Client: Which surface does this nanobody cover on its target, a GntR-family regulatory protein from Kibdelosporangium aridum?

Target: MVLPRALYERVADDLAARITFGDIPPGTWLPGERDLAREYAVSPQTVHKAVGLLFEWRLVRTVRTKGALVLSLHE

Starting nanobody: QVQLVESGGGLVQAGGSLRLSCAASGYTDDIFLMGWFRQAPGKEREGVAAMLLSPGLILYADSVKGRFTISRDKGKNTVYLQMDSLKPEDTATYYCAALELVTGDGRRLHWGQGTQVTVSS

This is the structural model for those sequences.
Amino acid sequence: MVLPRALYERVADDLAARITFGDIPPGTWLPGERDLAREYAVSPQTVHKAVGLLFEWRLVRTVRTKGALVLSLHE
Amino acid sequence: QVQLVESGGGLVQAGGSLRLSCAASGYTDDIFLMGWFRQAPGKEREGVAAMLLSPGLILYADSVKGRFTISRDKGKNTVYLQMDSLKPEDTATYYCAALELVTGDGRRLHWGQGTQVTVSS
């Protein structure tokens, strides 16, 4: 059963699919949180929470002062 | 050592269905993602469906949403891909993939040998 998902969870789900299937290339940085907020038409705080889920799901590694680095299925 | 064995491929008419299975064996405790990729001749390998085994998040490529369903056994050793409403464009070799967490932030990607799916008009 799938419960209704919060906005930040829906953003995370979409980013997770883009990462997992290669639309955001492995070994590259995610777009900045301001840019993602604009892309998804959500607040920067919503994006920040979404990126937190991507880290918990082991799809990105966060690097202080640089952002989130995309990991890939090819590594 | 992780090994992946796919099965269930074959030849089917457009509009038909197939069910793929992928059995994982060996040391599977650190597998955190299992999924399916496909590759048609002359094309790049592309993602189809994947599952993050904890928390059970399921991801689909846009081209298969509503037609394909990924699932797993409770034991986490086998994942399935139910493919319905098949189109000739779905013709490809389908590969099971598993992503293993290794020490540090390392990730190791495991592939099966592939199973052929051919959808005729």
């Amino acid at each position: 059963m799938v419960l209704p998902r919060a906005l930040y969870e829906r953003v995370a789900d979409d980013l997770a699919a883009r990462i997992t299937f290669g639309d955001i290339p492995p070994g590259t940085w995610l777009p900045g949180e301001r840019d993602l907020a604009r892309e998804y038409a959500v607040s920067p705080q919503t994006v920040h929470k979404a990126v937190g889920l991507l880290f918990e799901w082991r799809l990105v590694r966060t690097v202080r002062t640089k952002g989130a680095l995309v990991l890939s299925l090819h590594e | 050592q992780v090994q992946l064995v796919e099965s269930g491929g074959g030849l089917v008419q457009a509009g038909g269905s197939l069910r793929l299975s992928c059995a994982a064996s060996g040391y599977t405790d650190d597998i955190f993602l299992m999924g399916w990729f496909r590759q048609a001749p002359g094309k790049e390998r592309e993602g189809v469906a994947a599952m993050l085994l904890s928390p059970g998040l399921i991801l689909y490529a846009d081209s298969v949403k509503g037609r394909f369903t990924i699932s797993r056994d409770k034991g986490k050793n086998t994942v399935y891909l139910q493919m319905d409403s098949l189109k000739p464009e779905d013709t490809a070799t389908y590969y099971c993939a598993a992503l293993e967490l290794v020490t540090g932030d390392g990730r190791r990607l495991h592939w099966g040998q592939g199973t052929q799916v051919t959808v005729s008009s």

Consultant: It covers a helical patch including target A16, A17, T20, F21 and W57, then R58, R61 and the tail from L71 onward. Numbering is sequential along each chain, with no antibody scheme. All structures and binding effects here are computed, not measured.

Client: In the first trial, D105T replaces a CDR3 aspartate salt-bridged to target R61. It would impair recognition: true?

Consultant: True, predicted recognition is impaired. No reliable pose emerges, probably because neutral threonine cannot pair with arginine's charge.

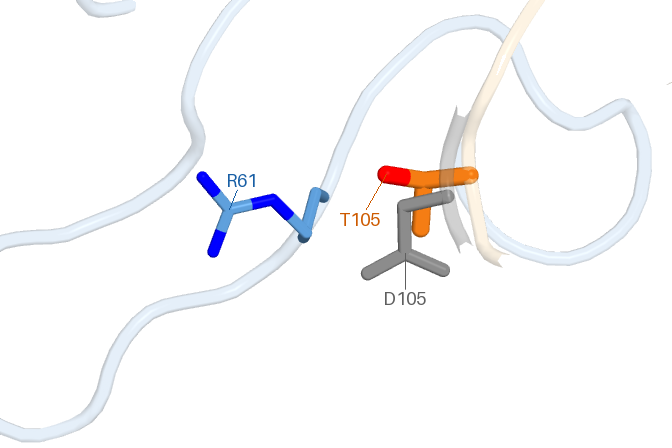
D105T near target R61, with the old side chain gray, the new one orange and target residues blue. Here and below, any dashes link polar atoms that lie close in one sampled model; the description keeps to bonds found in a majority of the models.

Client: Binder L59, in CDR2, rests on target A16, A17, T20 and F21. How does L59W change affinity?

Consultant: Predicted affinity falls sharply, and the binder's placement becomes uncertain. Tryptophan may be too bulky against this helix.

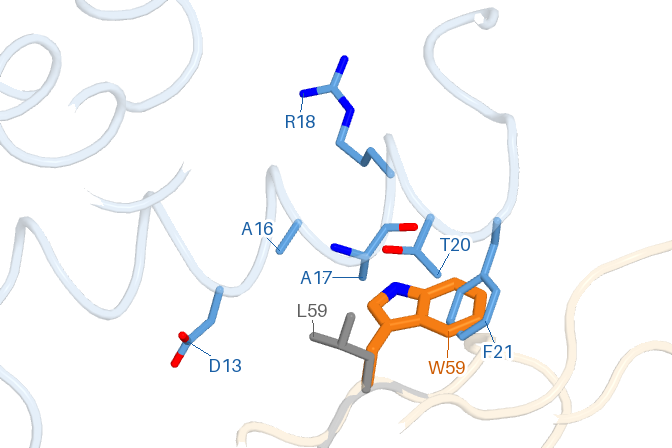
L59W overlaid on the parent's pose, near target A16, A17, T20 and F21.

Client: How would you categorise L59Q, replacing the same helix-bound leucine?

Consultant: Strongly affinity-reducing in the prediction, again without a dependable pose. A polar amide probably suits this largely nonpolar patch poorly.

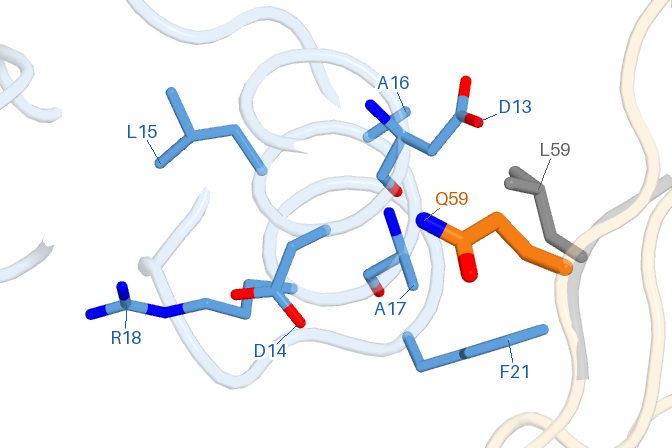
L59Q overlaid on the parent's pose, near target A16, A17 and F21.

Client: Binder L52 in CDR2 contacts target W57. In CDR3, L101 contacts target R58, and L109 grazes target L73, H74 and E75. What is the impact of L52N/L101G/L109F?

Consultant: Predicted binding strength decreases, with no clear pose. Lost leucine packing could explain it, but no mutation can be singled out.

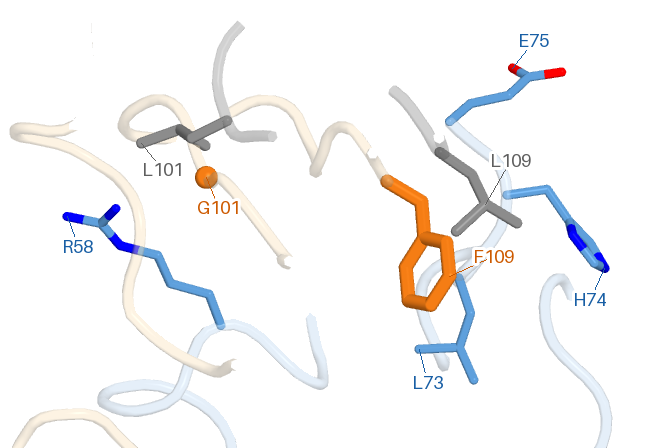
L109F and L101G near target R58, L73, H74 and E75.

Client: Would L109I alone, at that light contact with the target's tail, be a step backward?

Consultant: No, a large predicted step forward, and it becomes the parent. I109 packs against target L73 and E75 and forms a backbone hydrogen bond with H74, while binder R107 gains one to target L71's backbone. Isoleucine's beta branching favors extended chain, which may help CDR3 lie along the tail.

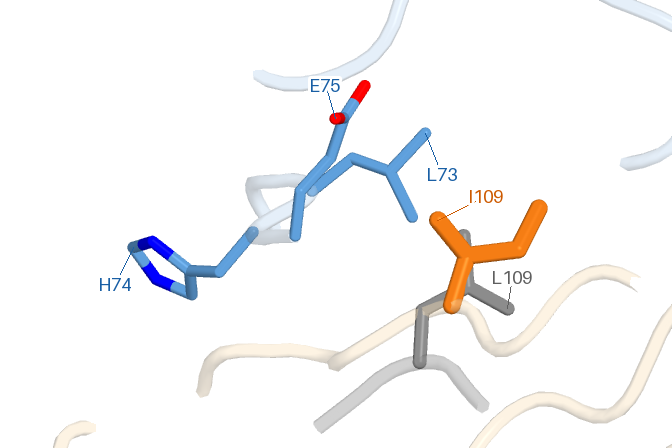
L109I beside target L73, H74 and E75.

Client: I109Y replaces that isoleucine against target L73, H74 and E75. Is it true that recognition would suffer?

Consultant: True, it is predicted to suffer. Tyrosine keeps only L73; binder R107 gains contact with that residue, but binder F32 leaves target R58. The ring probably fits less neatly.

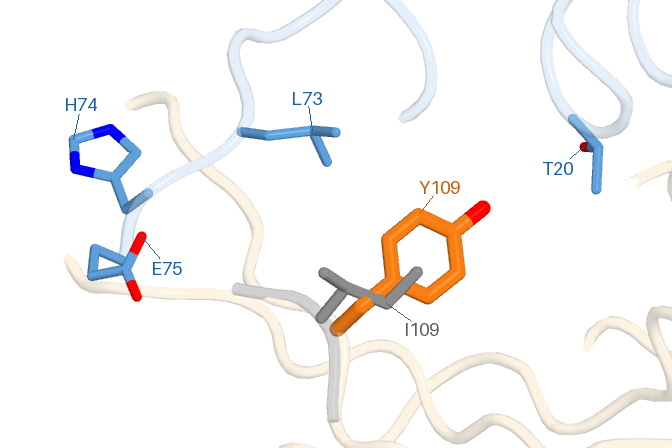
I109Y beside target L73, H74 and E75.

Client: In CDR3, V102 brushes target H74, G106 brushes S72 and H74, and R107 hydrogen-bonds to the backbones of L71, S72 and H74. Describe affinity after V102I/G106T/R107E.

Consultant: Predicted affinity falls steeply, and no convincing complex forms. Crowding at 106 or charge reversal at 107 might disturb the pairing; this trial cannot separate the causes.

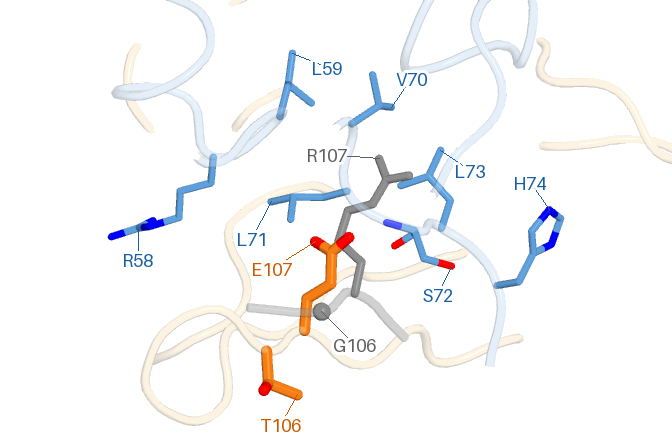
R107E and G106T near target L71, S72, L73 and H74.

Client: Categorise L59H, at the binder leucine covering target A16, A17, T20 and F21.

Consultant: Heavily affinity-reducing, as modelled, with the pose unresolved. Together with tryptophan and glutamine, histidine suggests this spot needs a compact, nonpolar side chain.

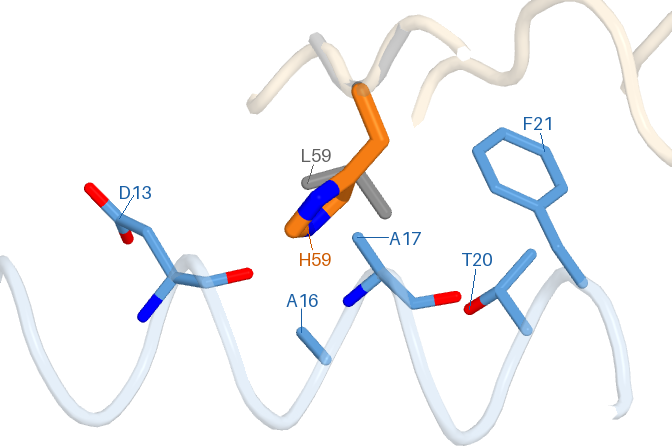
L59H overlaid on the parent's pose, near target A16, A17, T20 and F21.

Client: What does D105M, replacing the salt-bridge partner of target R61, do to binding strength?

Consultant: Predicted strength decreases greatly. Methionine lies against target R61 and L71, and other CDR3 residues gain packing, but the salt bridge and binder I109's backbone bond disappear. Extra packing apparently cannot compensate.

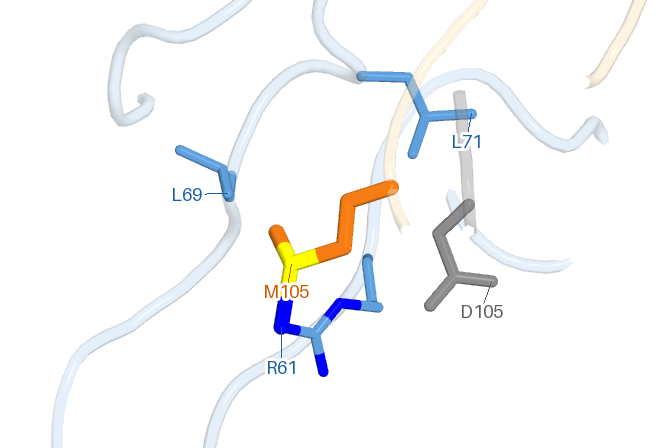
D105M near target R61, L69 and L71.

Client: Binder V102 only skims target H74. Would V102L be a step backward?

Consultant: No, a predicted step forward, and it joins the parent. Leucine settles against H74, probably because its longer side chain closes the gap.

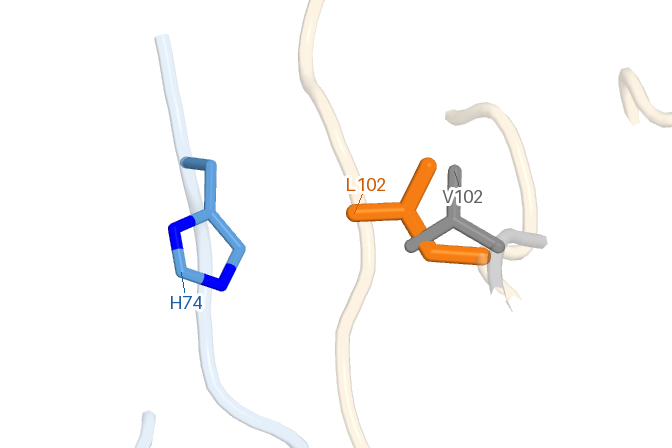
V102L beside target H74.

Client: In CDR1, D30 has no lasting contact and L33 touches target T20; R107 in CDR3 pairs with the target's tail. D30N/L33I/R107Q would impair recognition: true?

Consultant: Not true; predicted recognition improves, and all three carry forward. N30 stays free and I33 keeps T20. Q107 retains the hydrogen bonds and adds packing on target L73, and binder L52 reaches target L59, although I109 loses its H74 bond and E75 contact. Position 107 apparently needs no positive charge, but the credit cannot be divided.

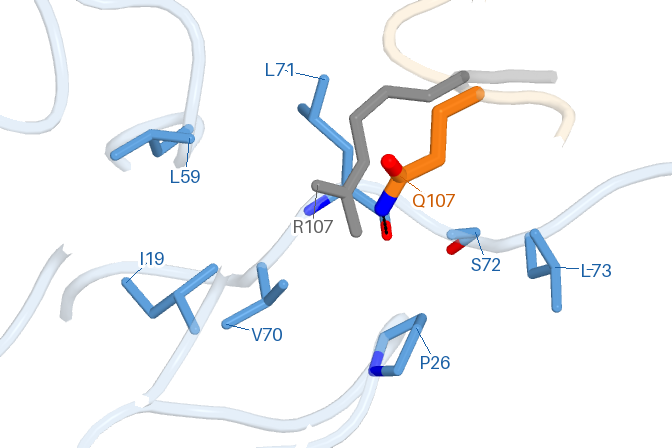
R107Q beside target L71, S72 and L73.

Client: Binder G106 lightly touches target L71, S72 and H74. How does affinity change with G106T alone?

Consultant: Predicted affinity falls a long way. Threonine merely grazes target R58 and H74. The contacts explain little; the loop may need glycine's backbone freedom.

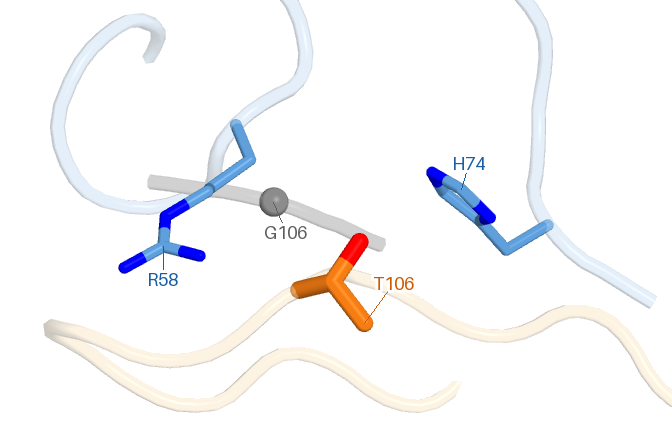
G106T near target R58 and H74, with the parent overlaid on the new pose.

Client: In CDR2, A50 touches target F21 and L59 covers the helix; R108 in CDR3 hydrogen-bonds to target E75's backbone. Categorise A50I/L59I/R108K.

Consultant: Strongly affinity-reducing by prediction. The binder shifts: I50 spreads over target A17, T20 and F21, I59 keeps only A17, and K108 touches E75 without the bond. Binder framework residue F37 also loses F21. The larger I50 may displace its neighbors, though no mutation is isolated.

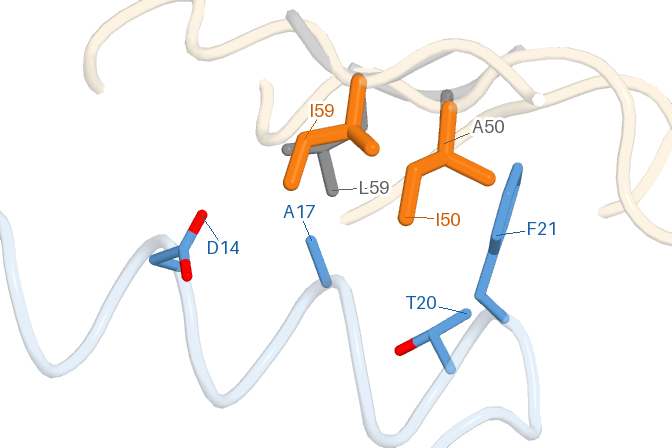
L59I and A50I near target A17, T20 and F21, with the parent overlaid on the new pose.

Client: T28 in CDR1 and S54 in CDR2 make no regular contact, while D105 pairs with target R61. What is the impact of T28I/S54E/D105S?

Consultant: Computed binding strength decreases. I28 and E54 stay clear, and S105 touches R61 without a salt bridge, the likeliest cause.

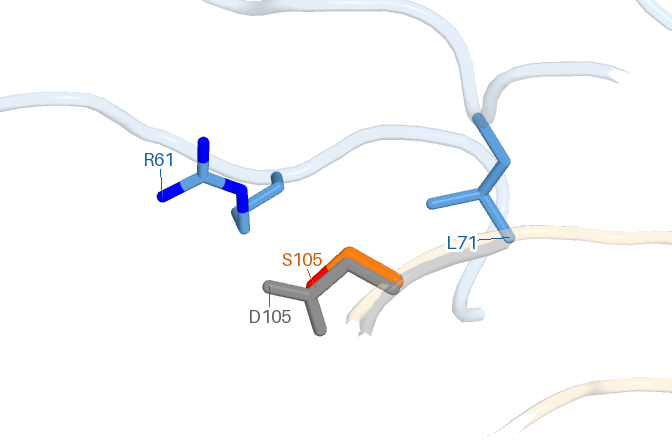
D105S near target R61 and L71.

Client: Binder D105 pairs with target R61, G106 skims the tail and R108 bonds to target E75. Would D105S/G106T/R108K be a step backward?

Consultant: Yes, predicted binding worsens greatly. S105 loses steady contact, T106 meets target H74, and K108 only brushes it. Binder I109 regains its backbone bond, but L102 leaves H74. Since G106T was costly alone, it probably contributes.

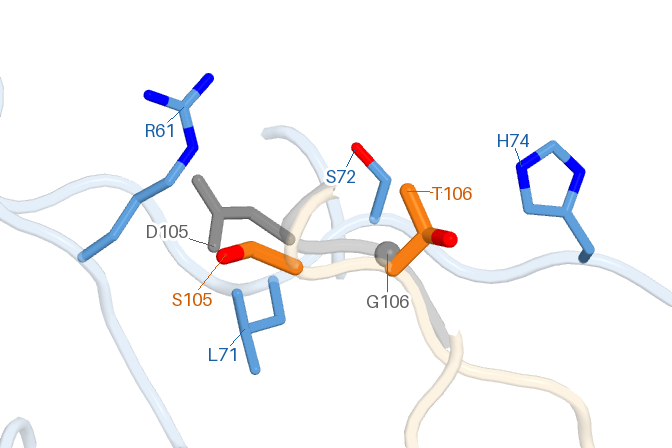
D105S and G106T near target R61, L71, S72 and H74.

Client: T103 and G104 in CDR3 lack steady contacts, and R108 holds target E75. T103S/G104D/R108K would impair recognition: true?

Consultant: Not true; predicted recognition stays about steady, and the parent is kept. S103 remains free, D104 hydrogen-bonds to target H74, and K108 only grazes the tail. The gain and loss may cancel, or both be minor.

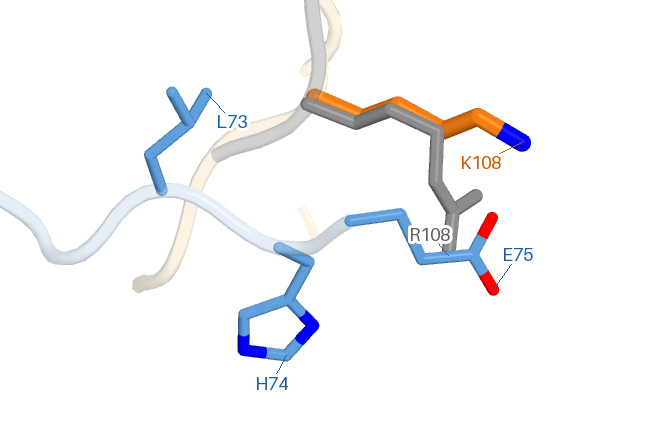
R108K near target L73, H74 and E75.

Client: Describe affinity with D105S alone, replacing the aspartate paired with target R61.

Consultant: Predicted affinity falls sharply. S105 makes a backbone hydrogen bond with target R58 instead, and the binder shifts, pulling its F32 off target R58 and its L52 off target W57. The salt bridge may anchor the pose. The contacts don't explain why T28I/S54E/D105S cost less.

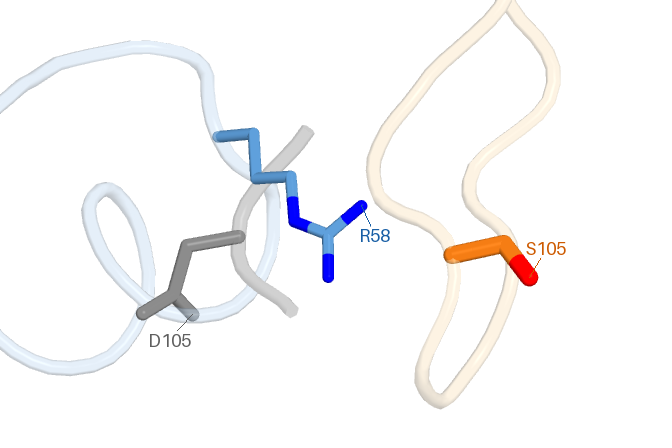
D105S near target R58, with the parent overlaid on the new pose.

Client: F32 in CDR1 lies against target R58. Categorise F32Y.

Consultant: Essentially affinity-neutral in the prediction, so the parent stands. Tyrosine keeps that contact, suggesting that either ring serves and the hydroxyl adds little.

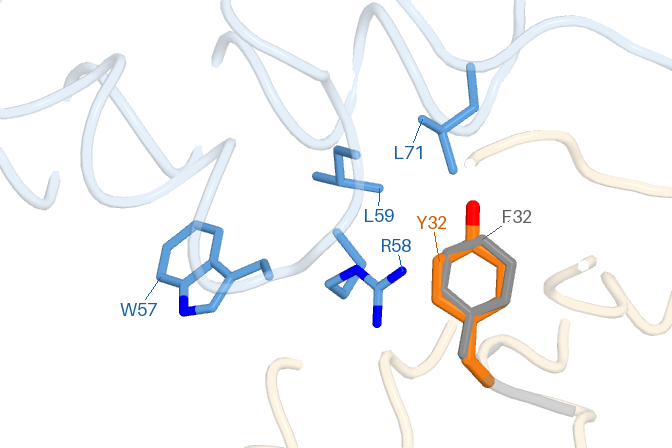
F32Y near target W57, R58, L59 and L71.

Client: Which design is best overall?

Consultant: The one carrying D30N/L33I/V102L/R107Q/L109I. It is predicted to bind far better than the start, with a confidently modelled interface.

Final nanobody: QVQLVESGGGLVQAGGSLRLSCAASGYTDNIFIMGWFRQAPGKEREGVAAMLLSPGLILYADSVKGRFTISRDKGKNTVYLQMDSLKPEDTATYYCAALELLTGDGQRIHWGQGTQVTVSS

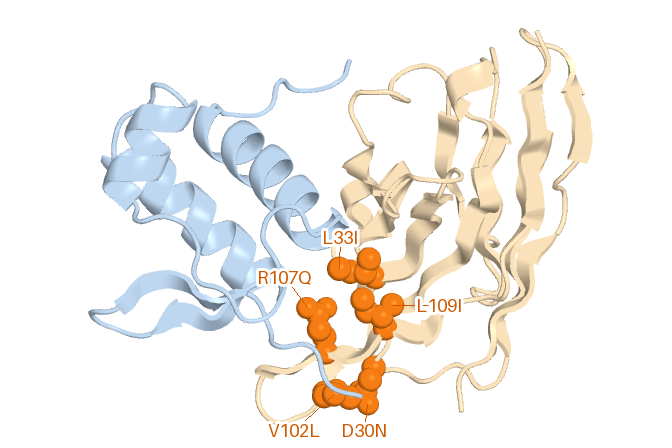
The final complex, with the target pale blue, the binder pale orange and side chains that differ from the start as orange spheres.

Client: What does this target want from a binder?

Consultant: The predictions favor nonpolar cover for its helical patch: leucine at binder 59 over target A16, A17, T20 and F21, with binder A50 and F37 against F21, and L52, P55 and L57 against target W57. An aromatic ring at binder 32 and leucine at 101 meet target R58.

In CDR3 they favor aspartate at 105 for target R61, glycine at 106, and backbone pairing with the tail through 107, where glutamine serves. Leucine at 102 suits target H74, and isoleucine at 109 suits target L73. They disfavor bulky or polar replacements at binder 59, losing the charge at 105, threonine at 106 and tyrosine at 109.